# Side-chain swaps in a nanobody against a Verrucomicrobiota magnesium transporter

The target, a magnesium transporter from Verrucomicrobiota or possibly one domain of it: MPSLDHPEDRPHPFVYFIKIRNHSNERVCIQGRKWLVHEDATDDVIVVEGDGVVGQTPNLGPGEEFSYNSYHVTRGSGHAEGAFFGLTENGRRIVVRIPRFIMKLPEWA

The starting nanobody, numbered sequentially like the target: QVQLQESGGGLVQAGGSLRLSCAASGSSVRSYEMGWYRQAPGKEREFVAGINIVGLTNYADSVKGRFTISRDNDTVYLQMNSLKPEDTAVYYCAAGRPRGLGGFNDMDYWGQGTQVTVSS

Structure prediction before any mutation:
């Protein structure tokens, strides 16, 4: 049976994997990211933004891809959305949006 | 207040191997993302490898398949195999608050560095 100590006080890491593929005919450099994380219990929005993606700025030619893993630690269920920011070789700014995804705690967690 | 001390650097011939260690001290060091970075003379510091708080790893493309980051309690290692002269640099251990969400970008604590020199 589950313990009666305080399981809701324990952080829960959600692990995820991202693949960024360049479907354009231009070389692009991914320079940063922004994440919005919505936690159900508080209605607060956690904002994380900055330069780089897992310590790197991938430079992707047409058809090339960059993959990485990361995580988010949360106390409860919610959802996340994000975007990558970059430049084409001609200096044009781009935004690559990530579809919203749901984070649910297991029932017994 | 995390303190980091690298060791294990040195001179090695191309094709050789070297294992770097990073001793971390301070409260709750296991709760940090840990990484290795390197800087060659005249170049910007670059990411080499990172290990996050759930034990998953990320590597720069230039070292994939040759380098392995690992962690044992308060010590982080970088096993470097098939070394090339291009790997010559000062290697820094770094620790960052577990921000996640594509981390390893803004590390909070840095070691003093250890020199790795790969001769041809």
């Amino acid at each position: 049976m589950p313990s009666l100590d305080h399981p809701e006080d324990r952080p829960h890491p959600f692990v995820y994997f991202i693949k960024i593929r360049n479907h354009s005919n231009e070389r692009v450099c991914i320079q940063g990211r922004k994440w919005l994380v919505h936690e159900d219990a508080t209605d607060d929005v956690i904002v994380v933004e900055g330069d780089g993606v897992v310590g790197q700025t991938p430079n992707l030619g047409p058809g090339e891809e960059f993959s990485y893993n990361s995580y988010h630690v949360t106390r409860g269920s919610g959802h996340a959305e994000g975007a990558f920011f970059g430049l084409t070789e001609n200096g044009r700014r781009i935004v690559v949006r990530i579809p919203r995804f749901i984070m649910k705690l297991p029932e017994w967690a | 207040q995390v303190q980091l001390q690298e060791s294990g650097g040195g001179l090695v011939q191309a094709g050789g191997s070297l294992r770097l260690s990073c001793a971390a001290s301070g409260s709750s060091v296991r709760s940090y993302e840990m990484g290795w970075y390197r800087q060659a003379p005249g170049k910007e510091r670059e990411f080499v490898a990172g290990i996050n708080i759930v034990g998953l790893t990320n590597y720069a493309d230039s070292v994939k398949g040759r380098f392995t980051i690992s962690r044992d309690n308060d010590t982080v290692y970088l096993q470097m195999n098939s070394l090339k002269p291009e790997d010559t640099a000062v290697y820094y251990c770094a620790a960052g608050r577990p921000r996640g969400l594509g981390g390893f970008n803004d590390m909070d604590y840095w070691g003093q560095g250890t020199q790795v020199t790969v001769s041809s």

All structures and binding effects described here are predicted by computation, and none is measured.

## Design 1: E33D and N105W

The binder's Glu33, in CDR1, hydrogen-bonds to target Tyr71. Its Asn105, in CDR3, touches target Asp51 and Gly52 and hydrogen-bonds to the backbone of Val53 and Gly55. The E33D/N105W variant shows improved predicted binding and becomes the parent sequence, on which further swaps are made.

Asp33 keeps the Tyr71 bond. Trp105 trades the hydrogen bonds for broader contact with the target loop, covering Asp51, Gly52, Gly55, Gln56 and Thr57. A flat indole plausibly suits this glycine-rich surface, although neither swap is tested alone.

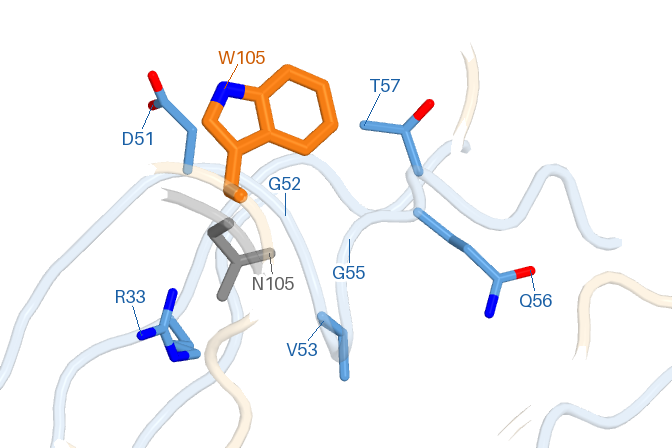
N105W beside target Asp51, Gly52 and Gly55 to Thr57, with the old side chain gray, the new one orange and target residues blue. Dashes in these pictures mark polar contacts in a single prediction; only those that persist from model to model count as bonds in the text.

## Design 2: N52K and P98L

Asn52 in the binder's CDR2 rests against target Tyr71, to which the backbone of Pro98 in CDR3 hydrogen-bonds. There is reason to expect that N52K with P98L makes binding much weaker, and the parent sequence stands.

The variant cannot be placed reliably on the target. A long, charged lysine may fit poorly, or losing proline may loosen CDR3.

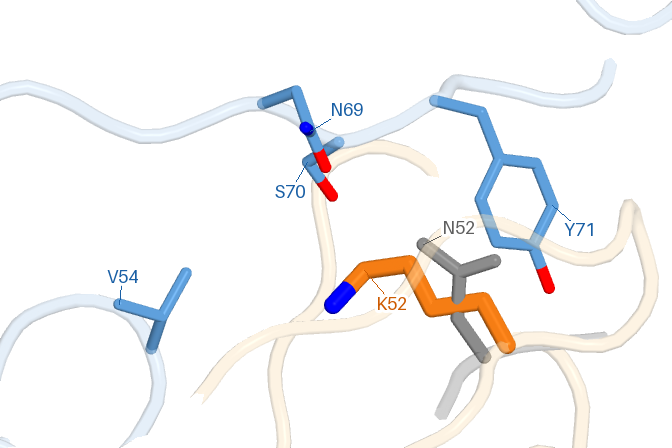
N52K near target Val54, Asn69, Ser70 and Tyr71.

## Design 3: L101A

Leu101 in CDR3 touches target Tyr16, Trp35, Val48 and His72, while its backbone bonds to Arg33, Ser70 and Tyr71. For the binder, the prediction is that L101A makes it bind better, and the swap is carried forward.

Alanine retains contact with Trp35 and Val48 and the bonds to Arg33 and Tyr71. Reduced contact does not itself explain the gain, but a methyl group may let the loop settle with less strain.

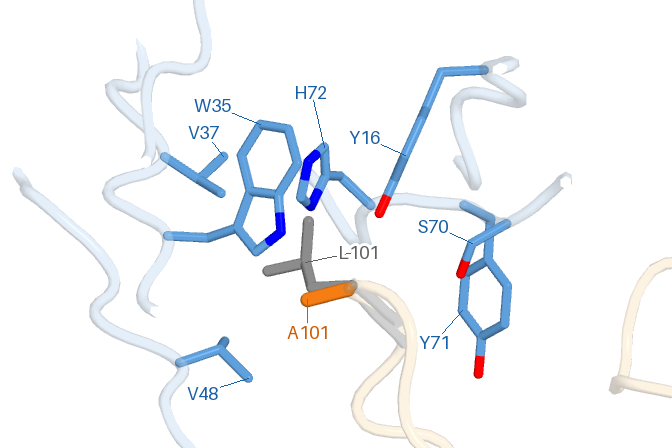
L101A among target Tyr16, Trp35, Val48 and His72.

## Design 4: V54G and L56D

In CDR2, the binder's Val54 touches target Pro13, and its Leu56 lies against target Val15, Asn69 and Ser70. The V54G/L56D variant shows greatly reduced binding in the model and is set aside.

Gly54 has no lasting contact, Asp56 reaches only Asn69, and binder Gly102 loses a backbone bond to target Tyr16. Stripping the nonpolar cover from Pro13 and Val15 is a likely cost.

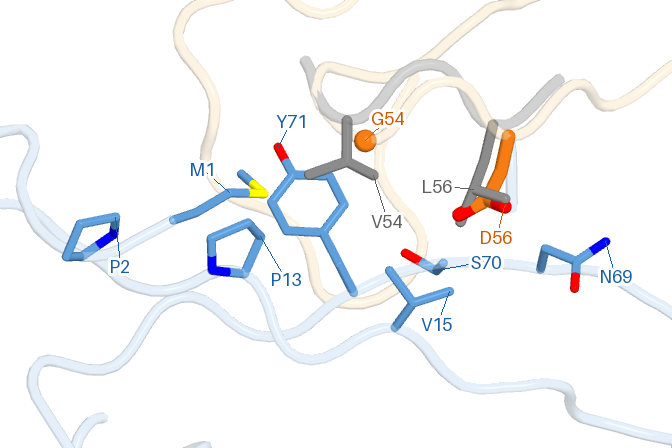
V54G and L56D near target Pro13, Val15, Asn69 and Ser70.

## Design 5: V54I

V54I adds one carbon to the binder side chain that touches target Pro13. Binding can be expected to weaken, so valine stays.

Isoleucine reaches target Val15 and Tyr71 as well as Pro13. The contacts give no clear reason for the decline, though the extra bulk may disturb a close fit.

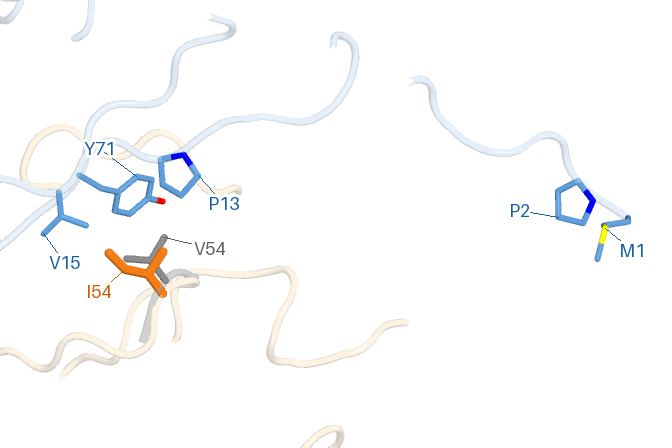
V54I beside target Pro13, Val15 and Tyr71.

## Design 6: D33A

The binder's Asp33 both touches and hydrogen-bonds to target Tyr71. With D33A, the binder is predicted to bind far worse, and aspartate is retained.

No dependable bound arrangement emerges. Since glutamate and aspartate both bond to Tyr71 and alanine's side chain cannot, that bond probably helps to anchor the nanobody.

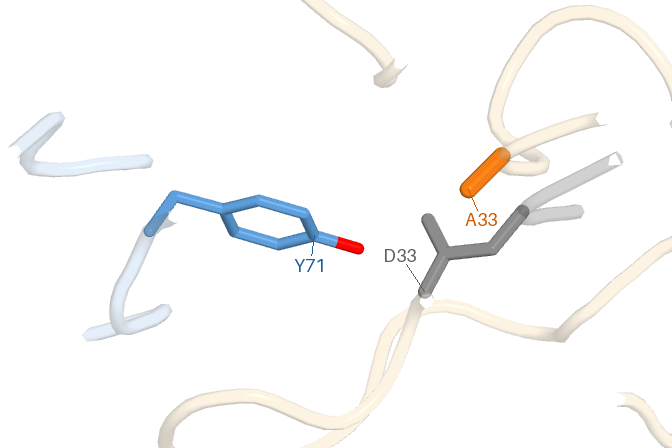
D33A beside target Tyr71.

## Design 7: A101P

The binder's Ala101 touches target Trp35 and Val48 and pairs its backbone with that of Tyr71. The A101P variant shows sharply reduced predicted binding and is dropped.

Proline keeps those nonpolar contacts and adds target Tyr16, but both it and binder Gly100 are left without their Tyr71 bonds. Unlike leucine and alanine, proline has no amide hydrogen and restricts the backbone, which likely disrupts the pairing.

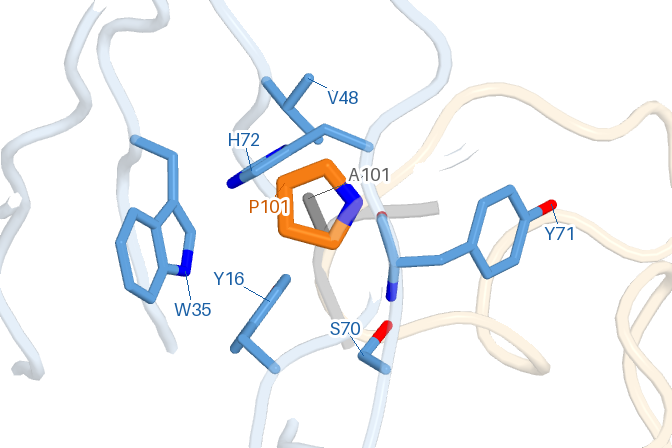
A101P among target Tyr16, Trp35, Val48 and Tyr71.

## Design 8: V54L and L56F

V54L enlarges the CDR2 side chain facing target Pro13, and L56F enlarges the one facing Val15, Asn69 and Ser70. There is reason to expect much weaker binding, and neither swap is kept.

Leu54 adds target Tyr71, Phe56 loses Ser70, and binder Tyr59 gains a backbone bond to target Gln56. These modest changes hardly explain the drop. Both residues remain hydrophobic, so shape may matter here as well as polarity.

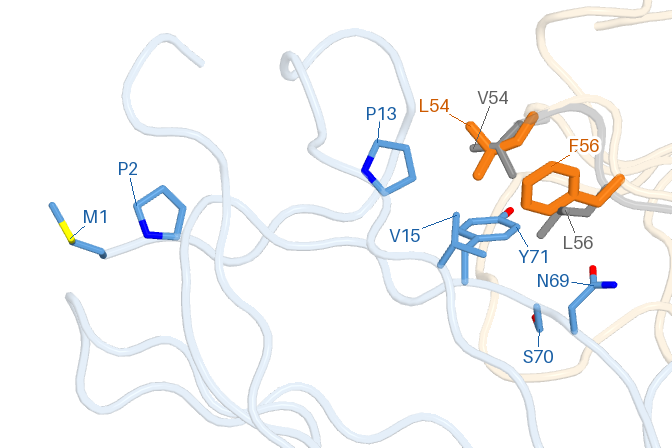
V54L and L56F near target Pro13, Val15, Asn69 and Tyr71.

## Design 9: F104V and D106S

In CDR3, Phe104 leans on target Val54, while Asp106 has no persistent partner on the target. The forecast for the binder is that F104V with D106S makes it bind far worse, so the parent sequence is unchanged.

Val104 still touches target Val54, but binder Gly103 loses its backbone pairing with target Val54 and Gly55. One or both original residues may support the shape of the loop.

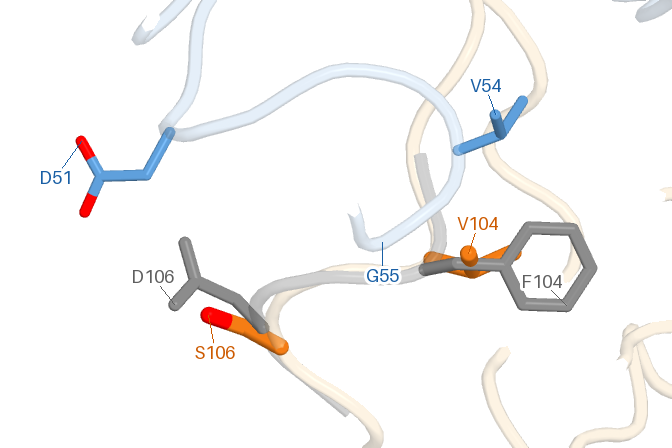
F104V and D106S near target Asp51, Val54 and Gly55.

## Design 10: D33L and A101W

The binder's Asp33 bonds to target Tyr71, and its Ala101 sits against target Trp35 and Val48. The D33L/A101W variant shows much poorer computed binding and is discarded.

Leu33 touches Tyr71 without a hydrogen bond, and Trp101 keeps only Val48. The backbone bonds of binder residues 100 to 102 are also disrupted. Both the missing carboxylate and an oversized ring could contribute.

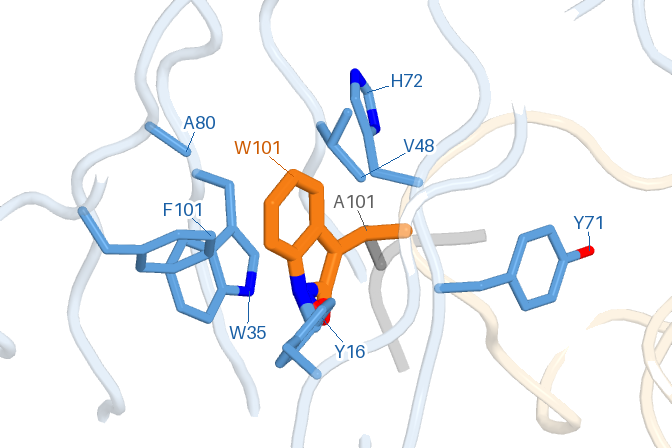
A101W among target Tyr16, Trp35, Val48 and His72.

## Design 11: G103E

Gly103 in CDR3 pairs its backbone with target Val54 and Gly55. G103E is expected to make binding weaker, and glycine stays.

Glutamate touches target Val54 and Tyr71 and hydrogen-bonds to Ser70, but the backbone pairing with Val54 disappears. Binder Gly100 and Gly102 also lose bonds to target Tyr71 and Tyr16, respectively. Accommodating a side chain seems to unsettle the neighboring backbone.

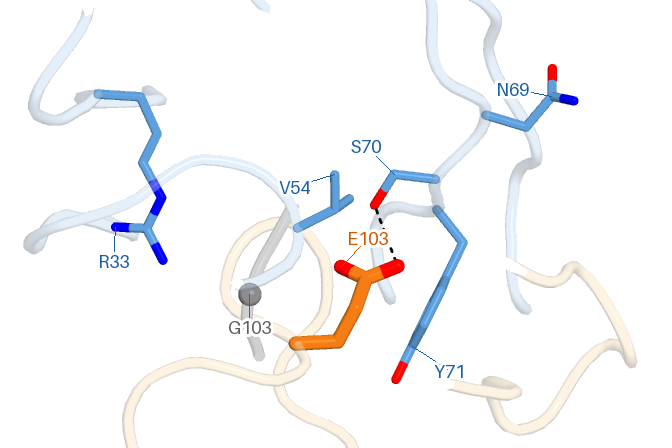
G103E near target Arg33, Val54, Ser70 and Tyr71.

## Design 12: T57P

Thr57 in the binder's CDR2 only grazes target Asn69 in the parent sequence. With T57P, the binder is predicted to bind better, and proline joins the parent sequence.

Pro57 makes a backbone hydrogen bond to Asn69. Its ring probably holds the chain so that the carbonyl is ready to accept that bond.

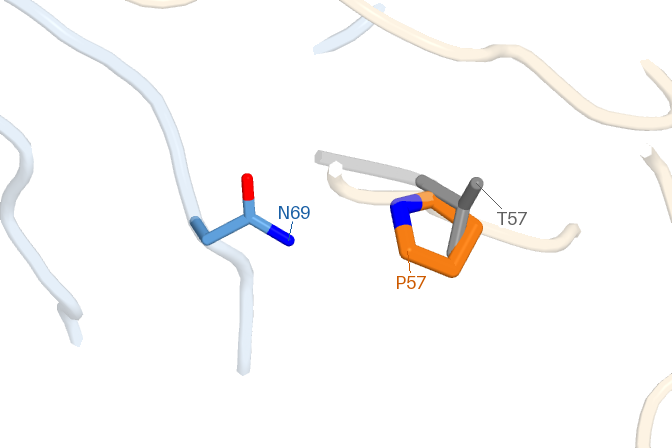
T57P beside target Asn69.

## Design 13: N52F and G103D

The binder's Asn52 bonds to target Asn69 and touches Tyr71, while its Gly103 pairs with target Val54 and Gly55. The N52F/G103D variant shows greatly reduced modelled binding and is not kept.

Phe52 touches target Val54, Ser70 and Tyr71 but lacks the Asn69 bond. Asp103 forms a salt bridge with target Arg33 in place of its backbone pairing, and binder Ala101 loses Arg33 and Trp35. The new contacts apparently cannot repay those lost.

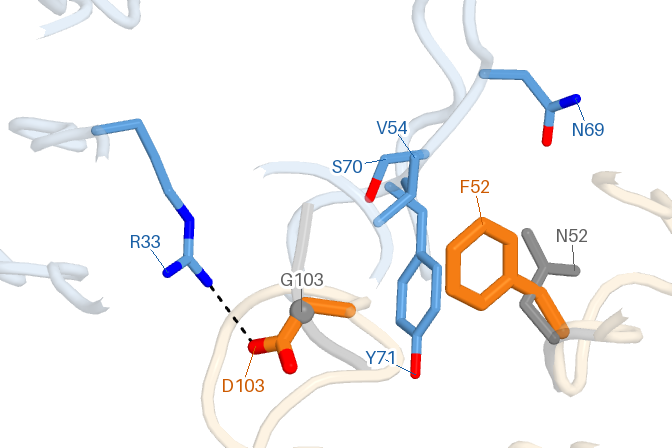
N52F and G103D near target Arg33, Val54, Asn69 and Tyr71.

## Design 14: L56V

Leu56 in CDR2 spans target Val15 and Asn69. There is reason to expect that L56V makes binding far weaker, so leucine remains.

Valine no longer reaches Val15, and binder Asn52 and Pro57 both lose their bonds to Asn69. Leucine's length and shape appear to seat CDR2 against the target strands.

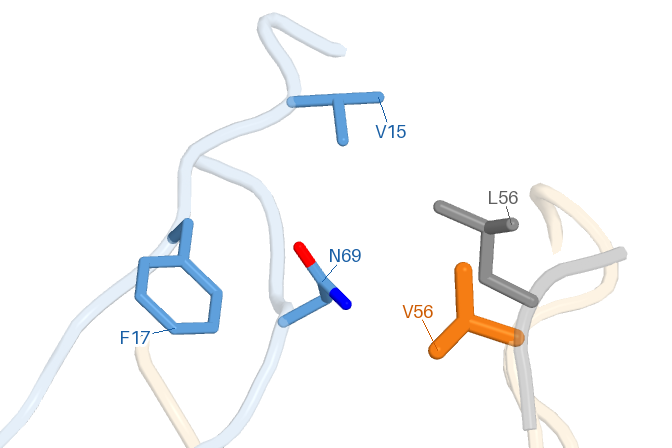
L56V near target Val15, Phe17 and Asn69.

## Design 15: D33S and N58A

The binder's Asp33 bonds to target Tyr71, and Asn58 in CDR2 touches target Val54 and bonds to the Asn69 backbone. The prediction for the binder is that D33S with N58A makes it bind much worse, and both are dropped.

The model finds no trustworthy placement. Altering two polar anchors at once is a plausible cause, but their shares cannot be separated.

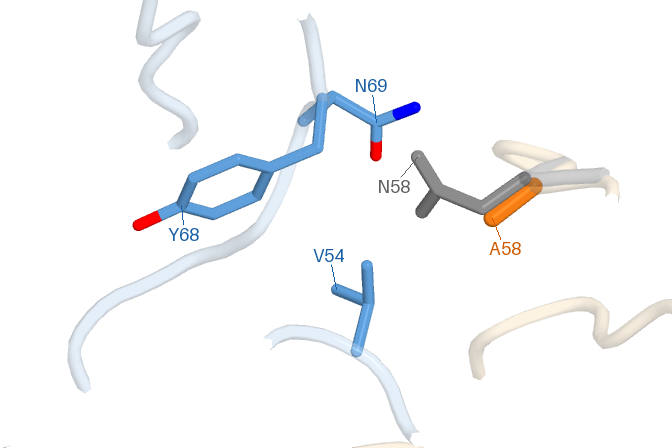
N58A, overlaid on the pose of the parent sequence, near target Val54, Tyr68 and Asn69.

## Design 16: G100T and G103N

Both CDR3 glycines bond through their backbones, Gly100 to target Tyr71 and Gly103 to target Val54 and Gly55. The G100T/G103N variant shows reduced predicted binding, and the glycines stay.

Thr100 leaves Tyr71 for target Ile46, Val48, His72 and Val73. Asn103 keeps the pairing and adds bonds to target Asp51 and Gly52. However, binder Ala101 and Gly102 lose bonds to target Ser70 and Arg33, respectively, and binder Leu56 slips off Val15. These losses may outweigh the gains.

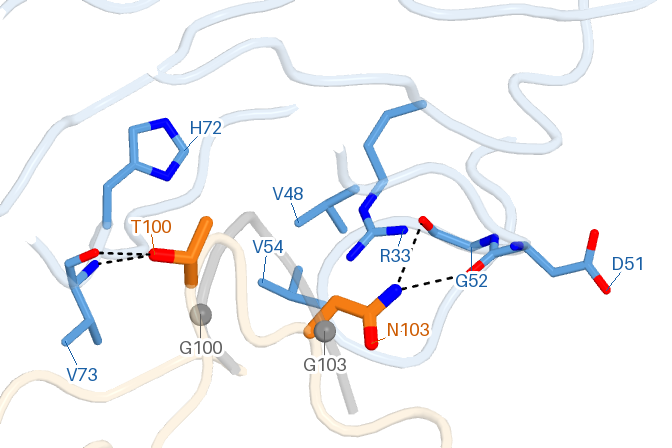
G100T and G103N near target Arg33, Val48, Asp51, His72 and Val73.

## Design 17: P57L

The backbone of binder Pro57 bonds to target Asn69. P57L can be expected to make binding weaker, so proline is retained.

Leucine makes no stable contact, and binder Asn52 also loses its Asn69 bond. Together with the threonine comparison, this suggests that the position benefits from backbone rigidity.

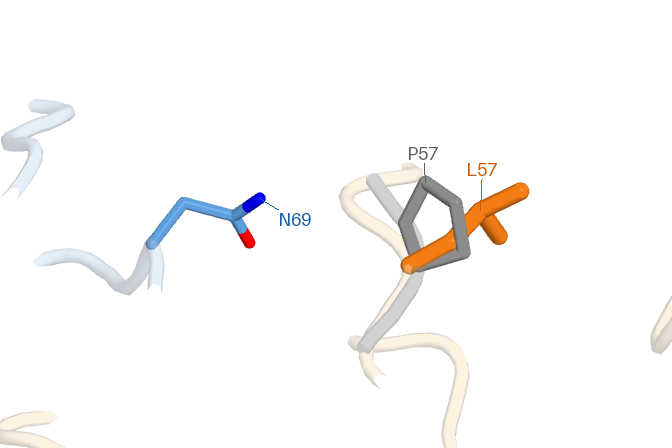
P57L beside target Asn69.

## Design 18: G102F

Gly102 in CDR3 makes backbone bonds to target Arg33, Val54 and Ser70. With G102F, the binder is computed to bind far worse, and the swap is set aside.

The ring enters a pocket that includes target Tyr16, Trp35, Val48 and His72, and the nanobody shifts. Its framework Phe47 leaves target Gly55, its Asn58 leaves target Val54, and its Gly100 loses the Tyr71 bond. Filling the pocket seems to misalign the wider interface.

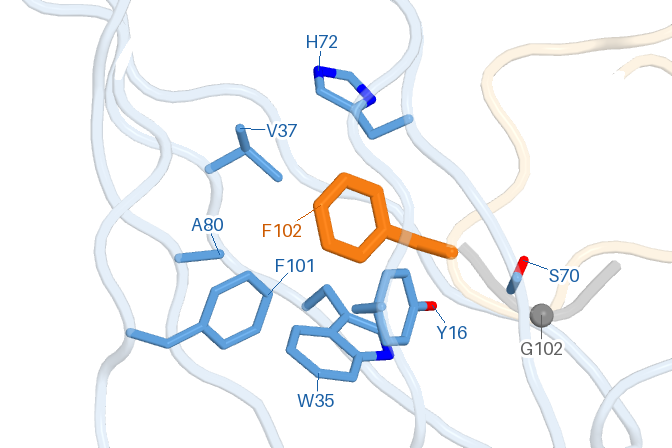
G102F among target Tyr16, Trp35, Val37, His72 and Phe101.

## Design 19: Y59D

Tyr59 in CDR2 makes only glancing contact with target Gln56. The Y59D variant shows essentially unchanged predicted binding, and the parent sequence stands.

Aspartate likewise just brushes Gln56, suggesting that this side chain lies at the margin of the interface.

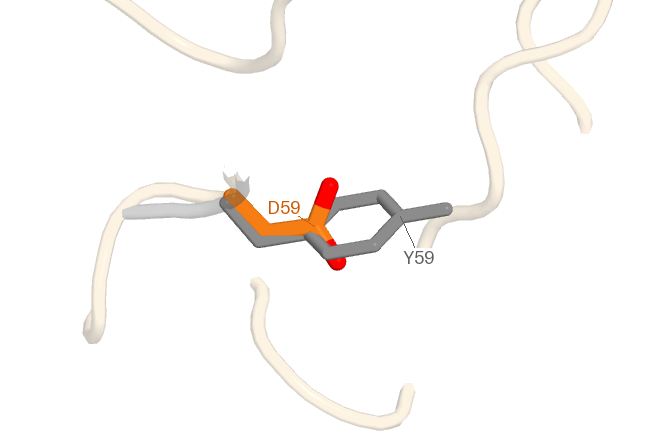
Y59D, with no target residue close enough to be drawn.

## The resulting nanobody: E33D, T57P, L101A and N105W

Design 12 is the best overall. It has a confidently modelled interface and is predicted to bind far better than the starting nanobody.

Its sequence: QVQLQESGGGLVQAGGSLRLSCAASGSSVRSYDMGWYRQAPGKEREFVAGINIVGLPNYADSVKGRFTISRDNDTVYLQMNSLKPEDTAVYYCAAGRPRGAGGFWDMDYWGQGTQVTVSS

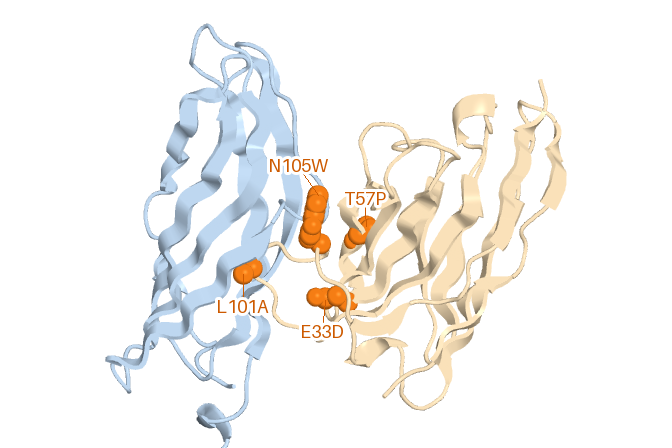
The whole final complex, with the target pale blue, the binder pale orange and the side chains changed from the start as orange spheres.

## What this target wants from a binder

The predictions favor a CDR3 that binds through its backbone. Small residues in the binder's Gly100, Ala101, Gly102 and Gly103 stretch allow hydrogen bonds to target Arg33, Val54, Gly55, Ser70 and Tyr71. Aromatic residues follow, with Phe104 against target Val54 and Trp105 across the adjoining loop, although both are tested only in paired swaps.

Around target Asn69 and Tyr71, the favored binder has short hydrogen-bonding side chains (Asp33, Asn52 and Asn58) and a rigid Pro57. Moderate aliphatic groups complete the fit, with its Ile53 against Tyr71 and its Val54 and Leu56 over target Pro13 and Val15.

In the binder, the predictions disfavor removing the carboxylate at 33, resizing 54 or 56, placing proline at 101, and adding side chains to the CDR3 glycines. Extra contacts repeatedly fail to improve predicted binding when they displace backbone hydrogen bonds.